Engineer: How does a binder grip a surface where greasy side chains lie among charged ones, without stranding a charge away from water? That is the problem at this largely helical site on ribonuclease VapC from Sphingomonas.

The target sequence is: MILLDTHVVIWAVIADPHLGEQARAAIRQDRDRRISAMVAWEVAMLARKRRLAFSIPVETWLDRAMIALEARDVPVSREIAQEAGGLPDDVHGDPGDRIMVATARQTGAMLITADRKILAYAAAGHLNAIDARA

The starting binder is a nanobody: QVQLQESGGGLVQPGGSLRLSCTASESILRLNFMGWYRQISGKERELVARINIILGSTDYSDSVKGRFTITRDNTKNTVYLQMNSLKRGDTAVYYCNAKRVLASDDDEIWGQGTQVTVSS

The two are predicted to dock like this:
Amino acid sequence: MILLDTHVVIWAVIADPHLGEQARAAIRQDRDRRISAMVAWEVAMLARKRRLAFSIPVETWLDRAMIALEARDVPVSREIAQEAGGLPDDVHGDPGDRIMVATARQTGAMLITADRKILAYAAAGHLNAIDARA
Amino acid sequence: QVQLQESGGGLVQPGGSLRLSCTASESILRLNFMGWYRQISGKERELVARINIILGSTDYSDSVKGRFTITRDNTKNTVYLQMNSLKRGDTAVYYCNAKRVLASDDDEIWGQGTQVTVSS
């Protein structure tokens, strides 16, 4: 089971070379691909801030990304939200990142991310993660 | 495995037009890119036109800009190459090409090719 961070979903859709070959191989090998509902929120916010320029609606973009990645949604449950609020020290206070970490911990998934703080938190033993740039 | 079937090649006079079609055996919504390469006799394959299936953005080689247009029909799992103002130098085998999302750099899908001949 793998969990894809927002930038990984974006990089996969646009074929951005920042998504490394080892990360792509790890995703290809695992058929149980998960995307948090937080990804939908982050993509919508990036589109609103014009950090992602599309000629298609955000809903269409998200639907096509899910199909292309053959991925399943993970809702932000009460249990995930509660754990995100109570994570051990050393993770930054960004609610989106905390929800992503809590989702990976609750599901036991390997998180694919380029976020340096999340990767450091994983190296400290708090979750399993792979560097998306590898 | 996804299979690509080209059609629409043939013989045409200079200044003429052809429309190539490429149909995928599966939904193209699982593809990152779909497009066309060509091989002119004695040369390596070169990009002609490519479309990002998710975004709809297009990319053309400089030699065909303004003359060729790539389009798609997602419901038919098909991309089209409209080739206008054809020149003798456009004579080649045209290959449909696709790449899956997350594919490795050397893992591309190729059609069998269709011959386009521009001659009087």

Analyst: All structures and binding changes here are computed, and none is confirmed by measurement. Initially the binder's CDR1 loop reaches target A15, I67 and E70, CDR2 covers the hydrophobic patch around target V13, and CDR3 runs from target L69 to R24.

Engineer: Compare N52->Y + S104->P with the start. Which binds more tightly?

Analyst: The variant is predicted to, and becomes the current lead. In CDR3, proline rests against target R28, which serine only grazed. In CDR2, Y52 loses asparagine's hydrogen bond to the target V13 backbone and finds no steady replacement. Proline may help by stiffening its loop, but neither swap is tested alone.

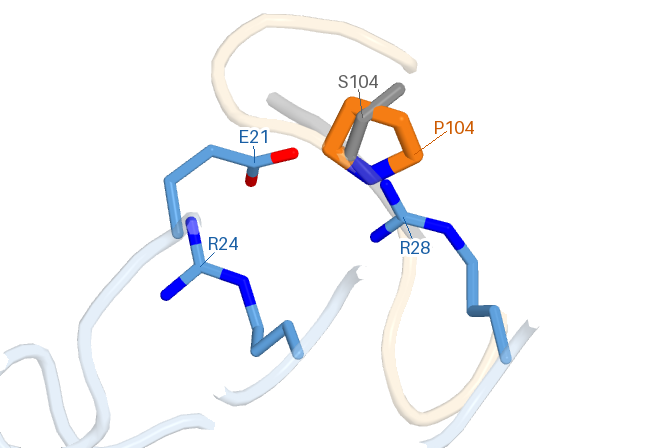
S104->P is shown with the old side chain gray, the new one orange, and target E21, R24 and R28 blue. Only one of the repeated predictions is pictured each time, with dashes for its possible hydrogen bonds; only those that persist from model to model count as bonds in the text.

Engineer: Consider R30->M + D105->G. Does it raise, lower or preserve binding?

Analyst: It lowers predicted binding sharply, so the lead stays. Binder R30 in CDR1 and D105 in CDR3 had salt bridges to target E70 and R24, respectively. Removing both charges plausibly costs two anchors, but the variant cannot be placed reliably enough to read its contacts.

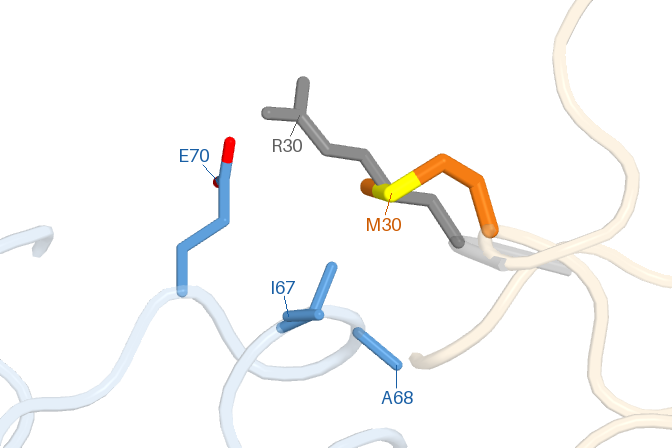
R30->M is shown beside target I67, A68 and E70.

Engineer: What verdict would you give N32->A + L55->Y?

Analyst: Favourable; predicted binding goes up, and both swaps carry forward. In CDR1, A32 gives up hydrogen bonds to the target backbone and nestles against target I14 and A15. In CDR2, Y55 keeps leucine's contacts with target F54 and W61 and adds V13 and I14. Together they seem to cover the hydrophobic patch better.

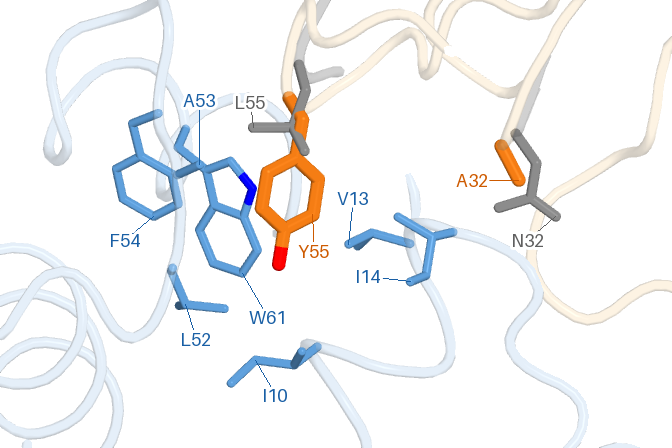
L55->Y + N32->A is shown with target V13, I14, F54 and W61.

Engineer: What is the impact of A32->V + D105->Y on binding strength?

Analyst: Computed strength decreases, and the lead holds. Valine adds contact with target V13, but binder Y52 loses target I14 and binder Y55 loses target V13, suggesting crowding. The salt bridge to target R24 also goes, so either swap could be responsible.

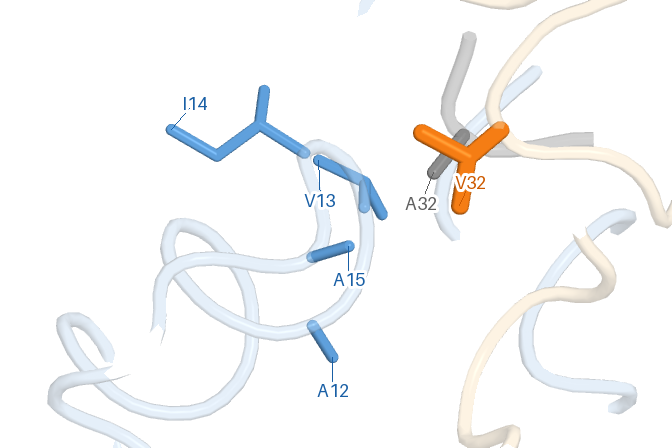
A32->V is shown against target A12, V13, I14 and A15.

Engineer: Which binds more tightly, D105->Y alone or the current lead?

Analyst: The lead does, by prediction. Tyrosine retains the backbone hydrogen bond to target E21 but cannot form aspartate's salt bridge with target R24. That attraction apparently outweighs any repulsion from E21, and its loss may explain the previous round too.

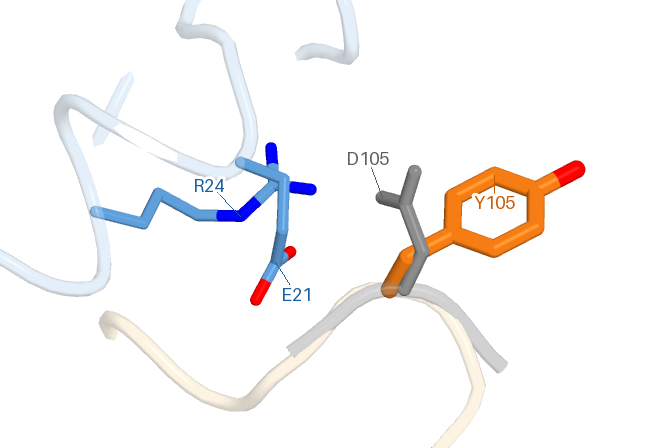
D105->Y is shown near target E21 and R24.

Engineer: Does A103->L + D105->N raise, lower or preserve binding?

Analyst: It lowers modelled binding and is dropped. Binder A103's backbone hydrogen bond to target R24 disappears, as do D105's links to target E21 and R24. Both new residues merely brush target R28, suggesting that this stretch of CDR3 slips.

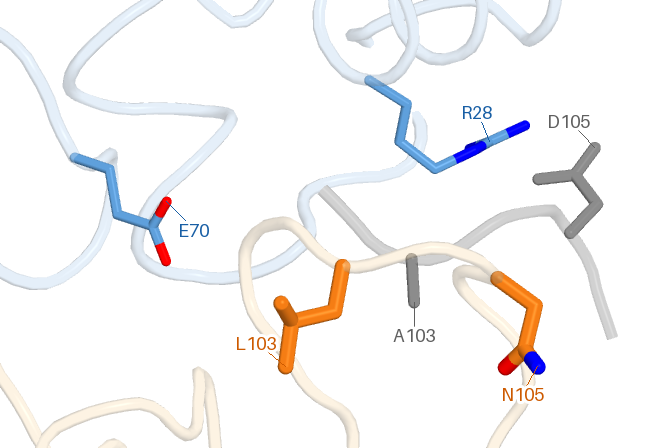
A103->L + D105->N is shown near target R28 and E70, with the old binder laid onto the new pose.

Engineer: What is your verdict on I53->Y + Y55->F?

Analyst: Unfavourable; predicted binding goes down, so neither stays. In CDR2, Y53 gains packing and a backbone hydrogen bond with target R64, which isoleucine hardly reached. Binder F55 picks up target L52 but loses V13 and the backbone hydrogen bond to target S55. Those losses may outweigh the gains.

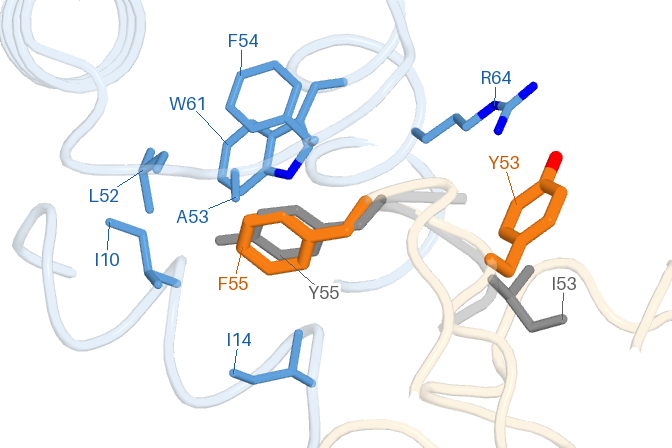
Y55->F + I53->Y is shown with target I14, L52, F54, W61 and R64.

Engineer: How does R30->K affect binding strength?

Analyst: Predicted strength is essentially unaffected, and the lead keeps arginine. Lysine loses the packing against target E70 but preserves the salt bridge, so charge appears to be what matters.

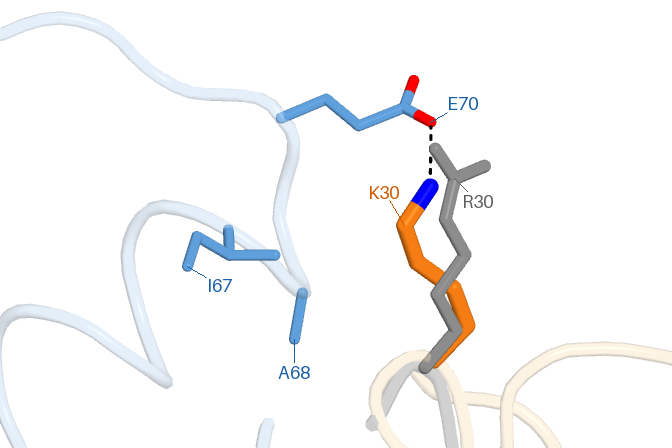
R30->K is shown beside target I67, A68 and E70.

Engineer: Compare L29->Y + I54->V + Y55->I with the current lead. Which binds more tightly?

Analyst: The variant is expected to, and takes over. In CDR1, Y29 only skims the target, as leucine did. In CDR2, V54 trades target A68 for A65 while keeping V13, W61 and R64, and I55 loses target V13. These contacts do not clearly explain the gain.

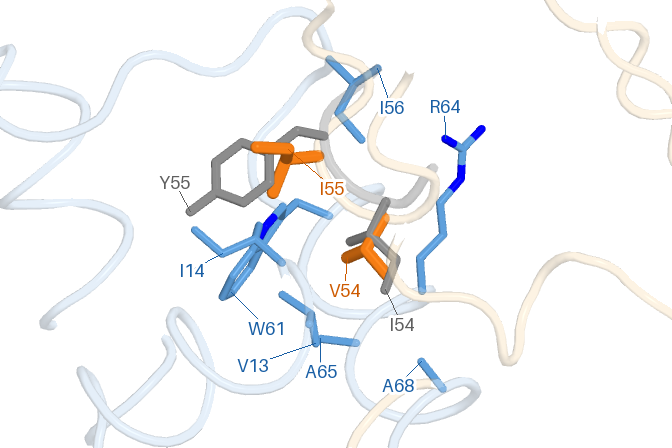
Y55->I + I54->V is shown with target V13, I14, W61, R64 and A65.

Engineer: Consider the reversal I55->Y. Does binding rise, fall or hold?

Analyst: It rises in the prediction, giving a new lead. Tyrosine regains target V13, though the backbone hydrogen bond to target S55 goes, and binder Y29 settles onto target I67. The broad ring seems to suit this patch, so the previous round probably gained despite its isoleucine.

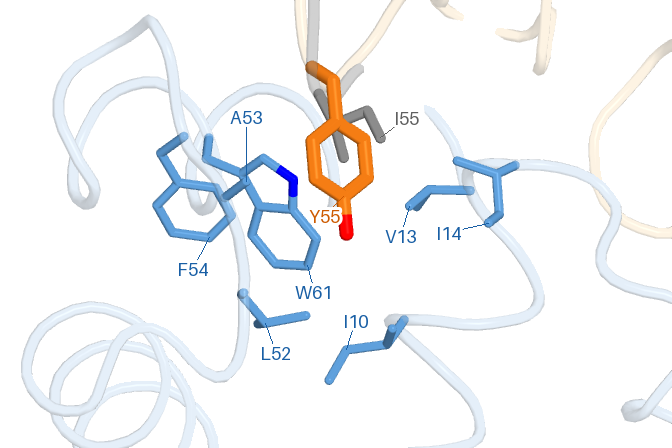
I55->Y is shown among target V13, I14, F54 and W61.

Engineer: How would you judge V54->A + V101->F?

Analyst: Strongly unfavourable; predicted binding plunges, and the lead stands. Binder V54 had touched target V13, W61, R64 and A65, and V101 in CDR3 target A12, V13, A68 and L69. Alanine may leave a gap and phenylalanine may not fit, but there is no trustworthy pose to check.

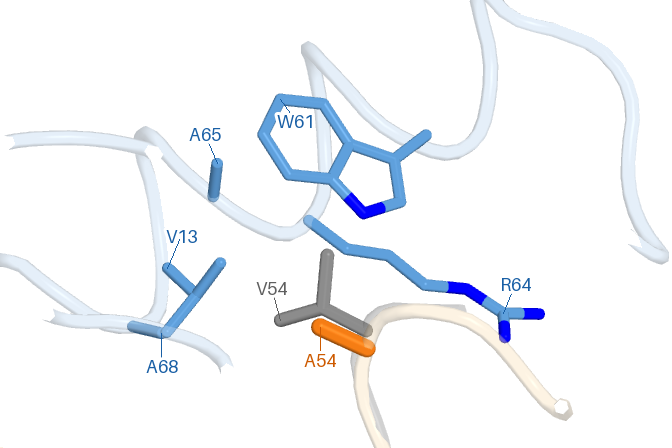
V54->A is shown with target V13, W61, R64, A65 and A68.

Engineer: Identify the impact of L102->H + A103->R.

Analyst: Computed binding strength decreases greatly, so both are discarded. In the lead's CDR3, L102 lies against target I27 and L69, and A103 makes a backbone hydrogen bond with target R24. The variant's placement is uncertain, but histidine could be too polar there, and target R24 and R28 could repel arginine.

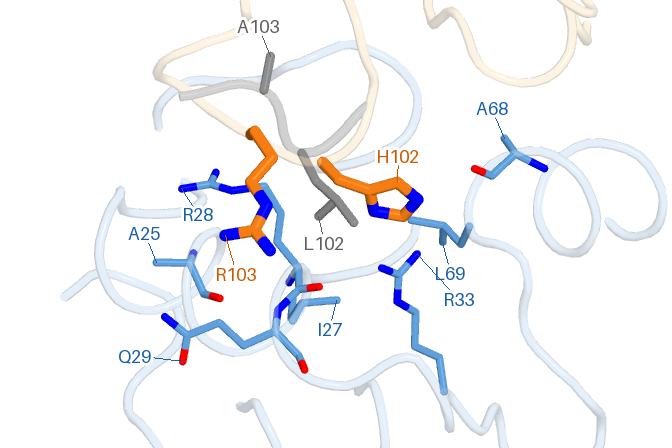
L102->H + A103->R is shown near target I27, R28 and L69, with the variant laid onto the earlier design's pose.

Engineer: Between R30->Y + Y55->F and the current lead, which binds more tightly?

Analyst: The lead is predicted to, and remains. Binder Y30 touches target I67 and E70 but forfeits the salt bridge. Binder F55 keeps tyrosine's packing partners and adds target I10. The lost charge is a likely cause, although phenylalanine also featured in an earlier decline.

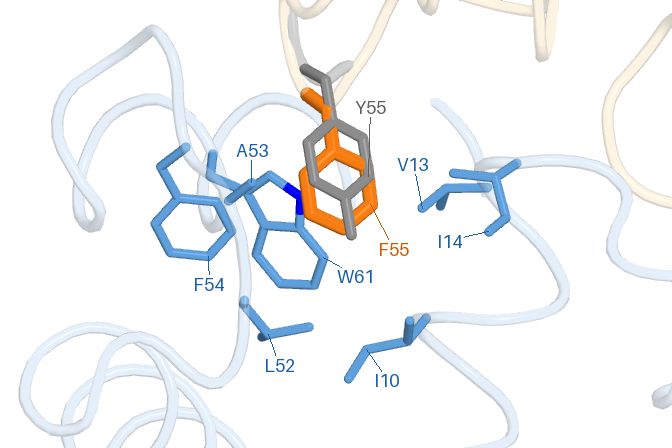
Y55->F is shown among target I10, V13, I14, F54 and W61.

Engineer: Take V54->M + Y55->V. Is binding raised, lowered or preserved?

Analyst: Modelled binding is lowered steeply, leaving the lead unchanged. Both positions lose target W61, and binder V55 also loses target V13. New backbone hydrogen bonding to target S55 apparently cannot replace that hydrophobic cover.

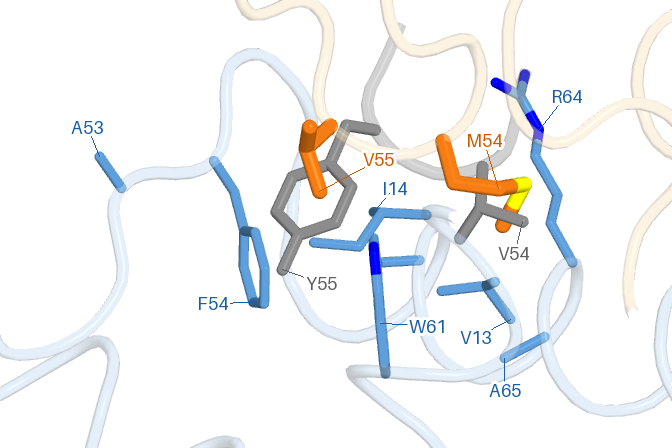
Y55->V + V54->M is shown with target V13, F54, W61 and R64.

Engineer: What verdict does Y29->F + R30->L + V101->I get?

Analyst: Unfavourable; expected binding goes down, and none is kept. Binder position 29 shifts from target I67 to R64, L30 loses the salt bridge to target E70, and I101 keeps target V13 and A68 but loses A12 and L69. The blame cannot be divided among them.

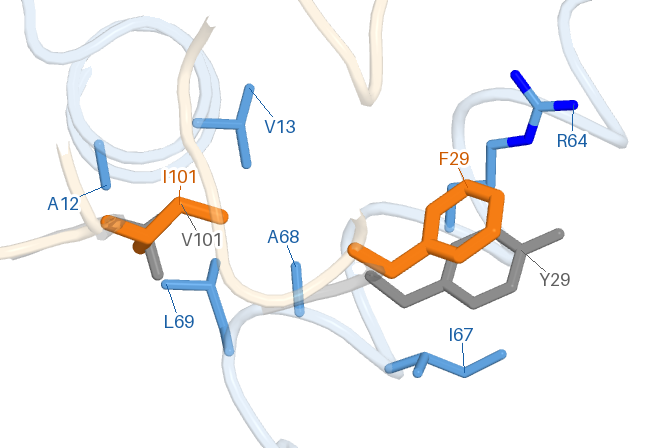
V101->I + Y29->F is shown with target A12, V13, R64, I67, A68 and L69.

Engineer: Which design is best overall?

Analyst: The lead from round ten, predicted to bind far better than the start. It carries L29->Y + N32->A + N52->Y + I54->V + L55->Y + S104->P.

Its sequence is: QVQLQESGGGLVQPGGSLRLSCTASESIYRLAFMGWYRQISGKERELVARIYIVYGSTDYSDSVKGRFTITRDNTKNTVYLQMNSLKRGDTAVYYCNAKRVLAPDDDEIWGQGTQVTVSS

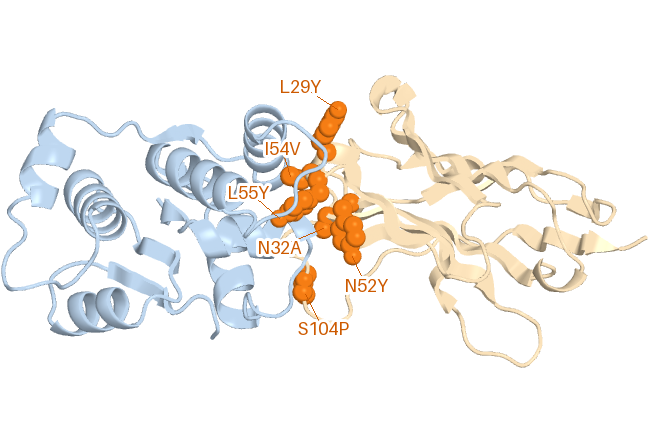
The final complex is shown with the target pale blue, the binder pale orange, and side chains that differ from the start as orange spheres.

Engineer: So what does this target want from a binder?

Analyst: The predictions favour a closely fitted hydrophobic centre flanked by two salt bridges. Binder position 55 prefers tyrosine over target V13, I14, F54 and W61, with modest aliphatic side chains at binder A32, V54, V101 and L102 completing the centre. Position 30 suits arginine or lysine facing target E70, and position 105 suits aspartate facing target R24, alongside compact binder A103 and P104.

The predictions argue against neutralising either charge, uncovering target W61, enlarging binder positions 101 and 103, or making 102 polar. Only positions 30, 55 and 105 have single-swap evidence, so the other preferences are inferred from combinations.